# Recognition of a response regulator by a helical minibinder

The target is a response regulator, or possibly one domain of it.

Target sequence: MNKKYQIAVVDDETEILDLLNRFLSRNPIFSISSFSNPVTALEHITEGKYDLVMLDIMMPQMNGIDVLEKIKDKNDKQKVIMMTAYSTLDKVLKAHKVGATNYVMKPFSSLDSLEKKILEVLAER

Starting binder: SREEYIARLRGAIAGDEEFIYELEEAMAAEEEEEDPEFSLEFFRDVLDQFQDDLEEHRASLRRALQ

This is the structural model for those sequences.
Amino acid sequence: MNKKYQIAVVDDETEILDLLNRFLSRNPIFSISSFSNPVTALEHITEGKYDLVMLDIMMPQMNGIDVLEKIKDKNDKQKVIMMTAYSTLDKVLKAHKVGATNYVMKPFSSLDSLEKKILEVLAER
Amino acid sequence: SREEYIARLRGAIAGDEEFIYELEEAMAAEEEEEDPEFSLEFFRDVLDQFQDDLEEHRASLRRALQ
């Protein structure tokens, strides 16, 4: 009952961070850490304490693919969901080459389906 | 509002359709490469994820229009 999945959410859009934090925190098995700064996020993520990282591809200050690469260099088993937007196929392909295996499209059509995707990824071996 | 929700669904459907089209074109181009950068399994996995997303959006739109 007290198991909590530690989820980091990295996105420079604070409205996305607020939305995901408010929605996902409704489920008591999730513990959410939100980061608008990818450098700060990397420092915490590389400590190895997150079960899942939700990572925006299109961050203007630091490329989300570069963040992903640093995460995977430290721990290639780190579960990551890339949050992508329309017209980003080349970035999705690059993320896959770096080791991403899971993607969700923004804007989110259904937060319930997003939660289902999160649980599926957390259950992966 | 319901009208805003419907507009978001239509936008998401259009976006998924365009992304899937681009992905299918990239798949075809990669299959012709002598030294492909991405596996066919990769393309199918990504395609499956976005096709599922598209169907979920379409189902949601059908429900919203009832």

All structures and outcomes described here are computed predictions rather than experimental measurements.

## The surface from target Tyr86 to Lys97

The first trial makes F42L in the binder's second helix, and predicted affinity is much higher. Phe42 rests against target Leu93 and His96; leucine keeps both and adds Lys97. Elsewhere, binder Asp16 gains a hydrogen bond to target Tyr86, the backbone of binder Glu37 gains one to target Lys97, and binder Phe38 meets target Lys94. The smaller hydrophobic side chain may let the surfaces settle closer. F42L enters the parent sequence, the best design so far, on which each new trial is built.

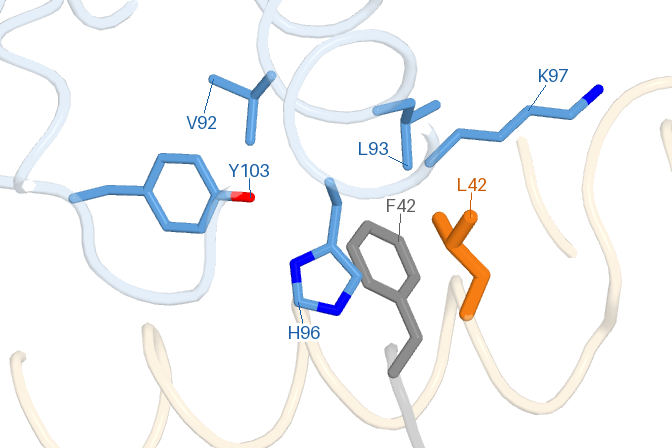
F42L, with the old side chain in gray, the new one in orange, and target Val92, Leu93, His96, Lys97 and Tyr103 in blue. Throughout, dashed lines are the polar contacts of just the one model drawn; only those that persist from model to model count as bonds in the text.

F19Y, in the first helix, comes out far behind the parent sequence in the prediction. Phe19 lies against target Tyr86, Leu89, Val92 and Met105, and tyrosine loses Val92. The added hydroxyl is probably hard to accommodate in this largely nonpolar patch, so phenylalanine stays.

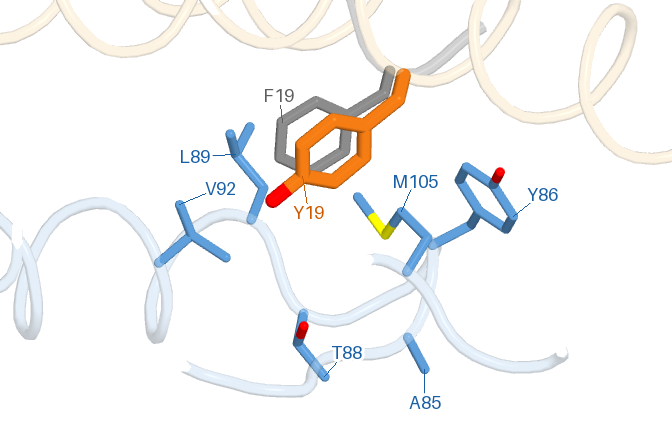
F19Y beside target Tyr86, Leu89, Val92 and Met105.

For E37D, in the binder's loop, the predicted effect is strongly negative. Glu37 lies near the like charge of target Asp90, but its backbone bonds to target Lys97. Aspartate holds no lasting contact, and binder Asp16 and Phe19 lose their interactions with target Tyr86, as does binder Phe38 with Leu93. Such scattered losses suggest that the whole binder shifts. Glu37 is retained.

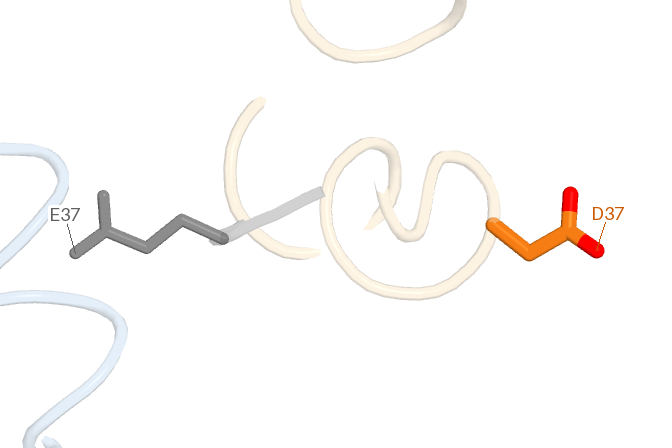
E37D, with the old binder laid onto the new pose and no target residue near enough to draw.

With L23M in the first helix, predicted affinity is lower. Leu23 touches target Leu89, while methionine reaches Leu93 as well, and binder Val46 picks up target Val92. These added contacts do not explain the decline, and the parent sequence keeps leucine.

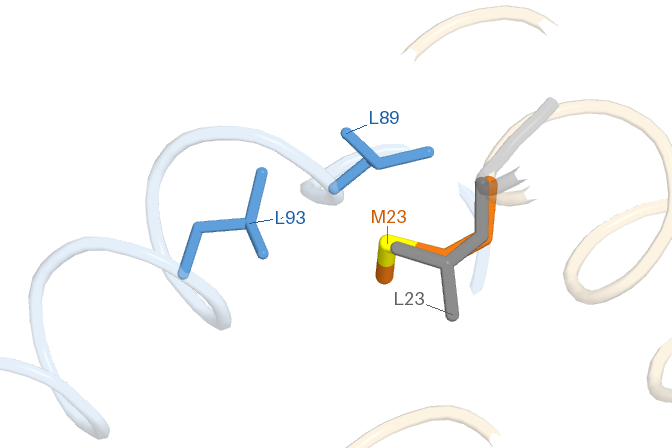
L23M with target Leu89 and Leu93.

## Around target His96 and Tyr103

V46S, in the second helix, has a large negative predicted effect. Val46 sits against target His96, whereas the serine variant cannot be placed reliably on the target. A small polar side chain presumably fails to supply the nonpolar surface that valine offers the ring. The mutation is dropped.

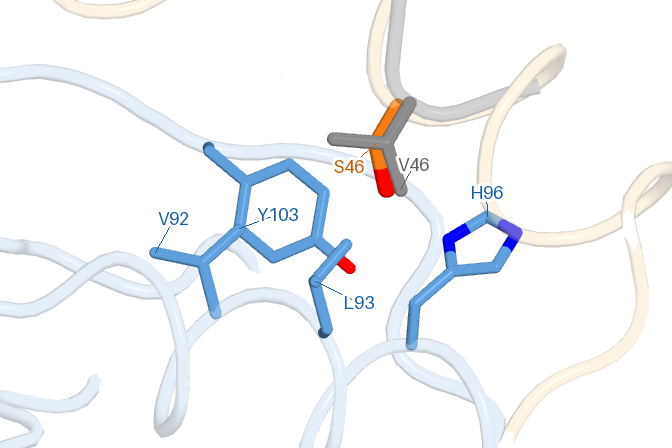
V46S near target Val92, Leu93, His96 and Tyr103.

Q49F, a turn further along, comes out ahead in the prediction. Gln49 hydrogen-bonds to the backbone of target Thr101 and Tyr103 and lies against Asn102 and Tyr103. Phenylalanine keeps the packing without those bonds, and binder His57 also loses its bond to target Ser109. A broad ring may gain more by covering this strand than an amide gains by exchanging water for protein partners. Q49F is carried forward.

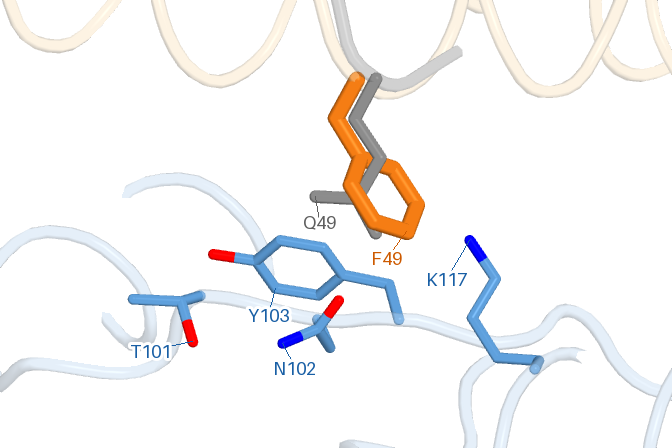
Q49F alongside target Thr101, Asn102, Tyr103 and Lys117.

At the neighbouring position, F50Y makes predicted affinity much lower. Phe50 contacts target Tyr103 and Met105, and with tyrosine no dependable binding arrangement emerges. As at binder position 19, the likely difficulty is fitting a hydroxyl where a plain ring packs. Phe50 remains.

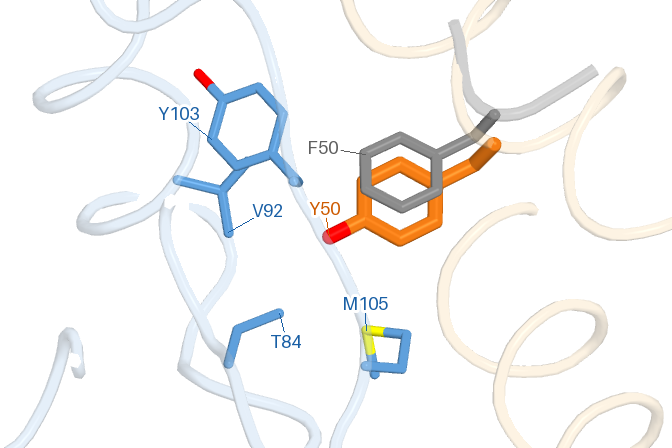
F50Y among target Thr84, Val92, Tyr103 and Met105.

## The binder's loop and the helices on either side

The loop mutation F38L falls far behind in the prediction. Phe38 spans target Leu93, Lys94 and Lys97, but leucine maintains none of these contacts. The backbone bond from binder Glu37 to target Lys97 also goes, although binder Asp45 gains a bond to target His96. The ring's reach across the leucine and the lysines' hydrocarbon stems seems to anchor the loop, and it is kept.

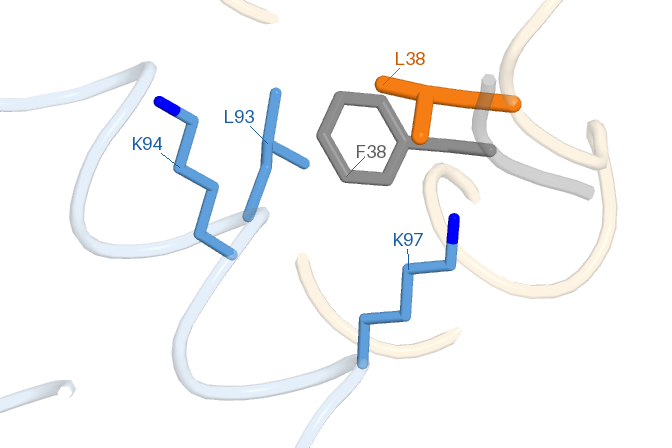
F38L facing target Leu93, Lys94 and Lys97.

One trial combines R8Y and F19I in the first helix with H57N in the second, and the predicted effect is strongly negative. In the parent sequence, Arg8 contacts target Ser109, His57 grazes it, and Phe19 occupies the patch around target Leu89 and Met105. The variant has no well-defined position on the target. Losing the Phe19 ring is a plausible cause, but the mutations cannot be judged separately, and none is adopted.

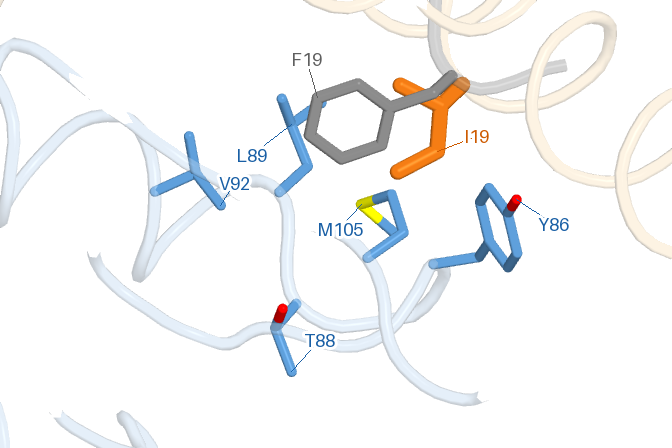
F19I with target Tyr86, Leu89, Val92 and Met105.

Predicted affinity is lower with F49L, in the second helix. Phe49 covers target Asn102 and Tyr103, while leucine reaches only Tyr103. Binder Phe50 gains target Val92, but binder Phe19 loses Met105. Hydrophobicity alone appears not to match a broad, flat ring here, so Phe49 stays.

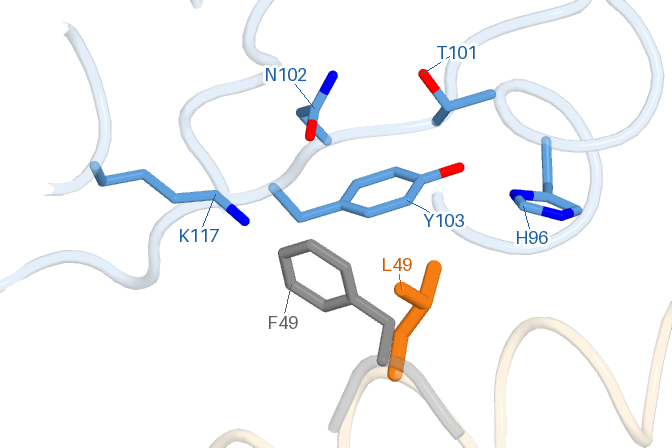
F49L near target His96, Asn102, Tyr103 and Lys117.

D45Y, also in the second helix, comes out far behind in the prediction. Asp45 lies against target His96, and the tyrosine variant leaves the binder's placement uncertain. The ring may be too bulky, or the acid may be valuable beside histidine; this trial cannot distinguish the two. Aspartate is retained.

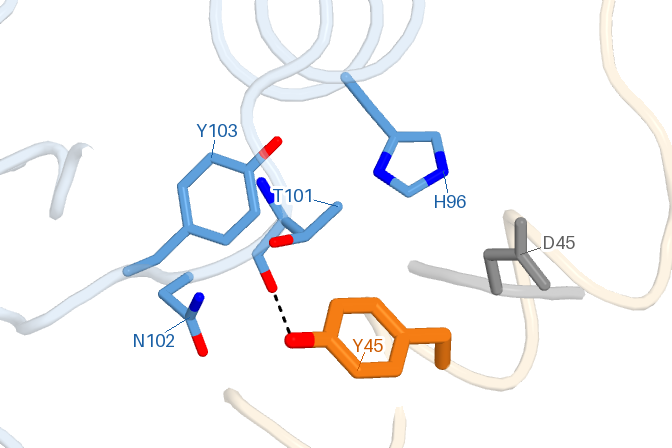
D45Y beside target His96, Thr101, Asn102 and Tyr103.

When F38L in the loop is joined by R44E and A59R in the second helix, predicted affinity is much lower. Binder positions 44 and 59 have no persistent target partner before or after. Leu38 again gives up the ring's contacts, and binder Asp16 loses its bond to target Tyr86. Since F38L alone is strongly unfavorable, it could account for the result. All three mutations are discarded.

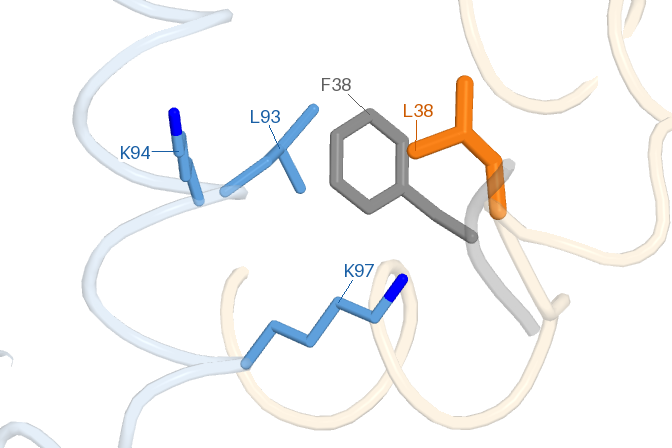
F38L in the combined variant, with target Leu93, Lys94 and Lys97.

## The rim near target Tyr86, His96 and Ser109

D16L in the first helix, with D52H and S60N in the second, has a positive predicted effect. Leu16 gives up aspartate's hydrogen bond to target Tyr86 but still lies against the ring. Binder position 52 remains without a steady partner, while Asn60 now brushes target Ser113. Binder Phe49 gains target Lys117, binder Phe50 gains Val92, and binder His57 recovers its bond to Ser109, though the salt bridge from binder Glu56 to target Lys116 is lost. Leucine may suit the aromatic surface, but no single mutation can be credited. All three join the parent sequence.

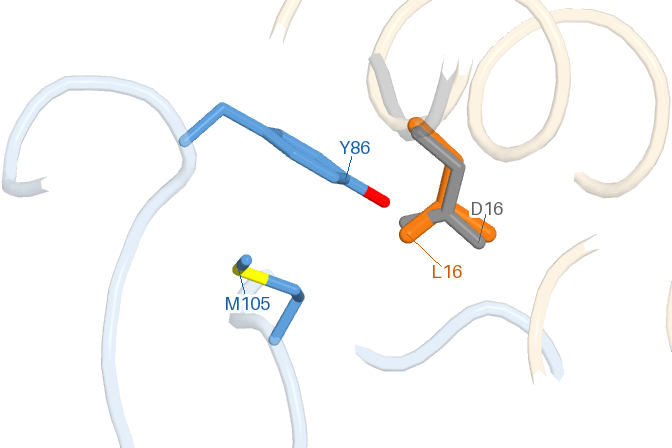
D16L next to target Tyr86 and Met105.

D45E, in the second helix, leaves predicted affinity about the same. Glutamate preserves aspartate's contact with target His96 and adds a hydrogen bond to it, a gain perhaps offset by the cost of ordering a longer side chain. Either acid seems acceptable, and the parent sequence keeps Asp45.

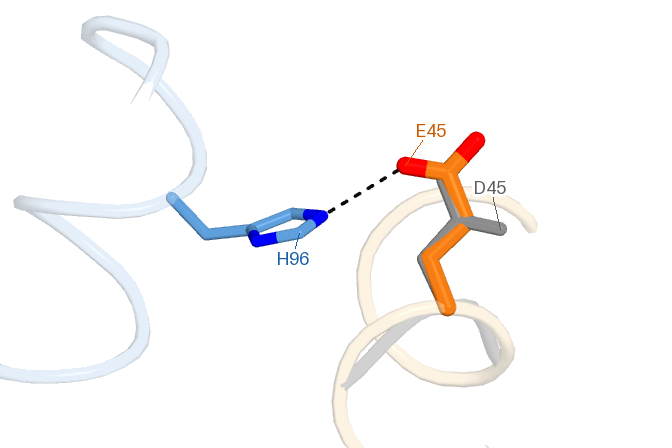
D45E with target His96.

H57D, further along that helix, comes out ahead in the prediction. Both histidine and aspartate hydrogen-bond to target Ser109. Binder Asp53 gains a salt bridge to target Lys117, binder Asp45 bonds to target His96, and binder Phe49 exchanges Lys117 for His96, while binder Arg8 loses a bond to the Ser109 backbone. The benefit may come from this rearrangement or from a carboxylate being a good acceptor for serine. H57D is carried forward.

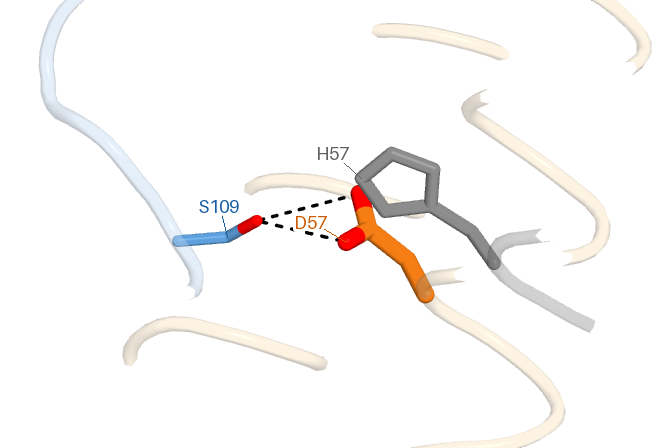
H57D with target Ser109.

## The first helix opposite target Leu89 and Leu93

For A26Y, in the first helix, the predicted effect is essentially neutral. Ala26 only skims target Leu89, whereas tyrosine lies against both Leu89 and Leu93. There is evidently room for a ring, but the extra contact brings no clear benefit, and alanine stays.

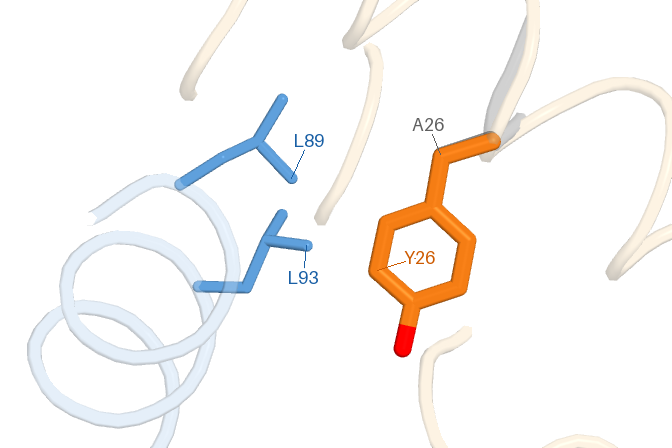
A26Y beside target Leu89 and Leu93.

With L9H and L23W in the first helix and F49H in the second, predicted affinity is much lower. In the parent sequence, Leu9 lightly touches target Ser109, Leu23 meets target Leu89 and Leu93, and Phe49 covers target His96, Asn102 and Tyr103. No reliable complex is predicted for the variant. Crowding by tryptophan or the polarity of either histidine could contribute, but their effects are not separated. The parent sequence is unchanged.

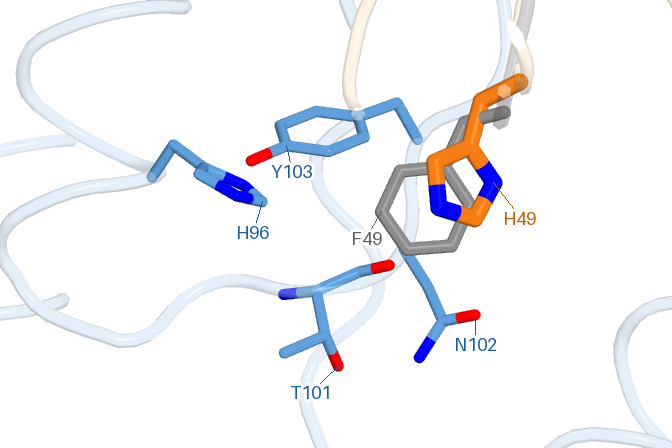
F49H near target His96, Thr101, Asn102 and Tyr103.

## The interface as a whole

The best design carries D16L, F42L, Q49F, D52H, H57D and S60N. It comes out far ahead of the starting binder in the prediction, and its interface is modelled with confidence.

Final binder: SREEYIARLRGAIAGLEEFIYELEEAMAAEEEEEDPEFSLELFRDVLDFFQHDLEEDRANLRRALQ

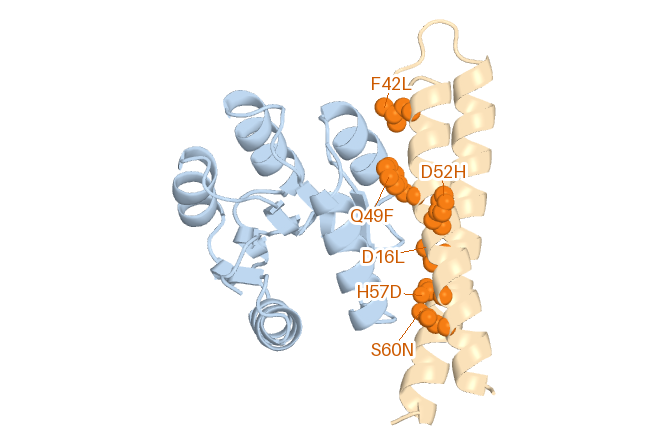
The whole final complex, with the target in pale blue, the binder in pale orange, and side chains that differ from the start as orange spheres.

The predictions favor a nonpolar binder face over target Leu89, Val92, Leu93, His96, Tyr103 and Met105. Phenylalanine is preferred at binder position 19 for the patch around target Leu89, at 38 for the helix surface from Leu93 to Lys97, and at 49 and 50 for the strand bearing Tyr103. Between these rings, aliphatic side chains fare best among those tried: leucine at 23 and 42, and valine at 46.

Around this core, the favored design places mostly polar partners. Binder Glu37 holds target Lys97 through its backbone, either acid at 45 suits target His96, and aspartate at 57 pairs with target Ser109. Binder Asp53 and Glu56 form salt bridges with target Lys117 and Lys116, though neither is tested by mutation. Binder Leu16, His52 and Asn60 are supported only as a group.

The predictions argue against adding hydroxyls to the binder's rings at 19 and 50, reducing those at 38 and 49 to leucine, shortening Glu37, or placing methionine at 23, tyrosine at 45 or serine at 46. An extra contact or hydrogen bond is not enough in itself; the favored side chains appear to be those that fit their own site while leaving the rest of the binder well seated.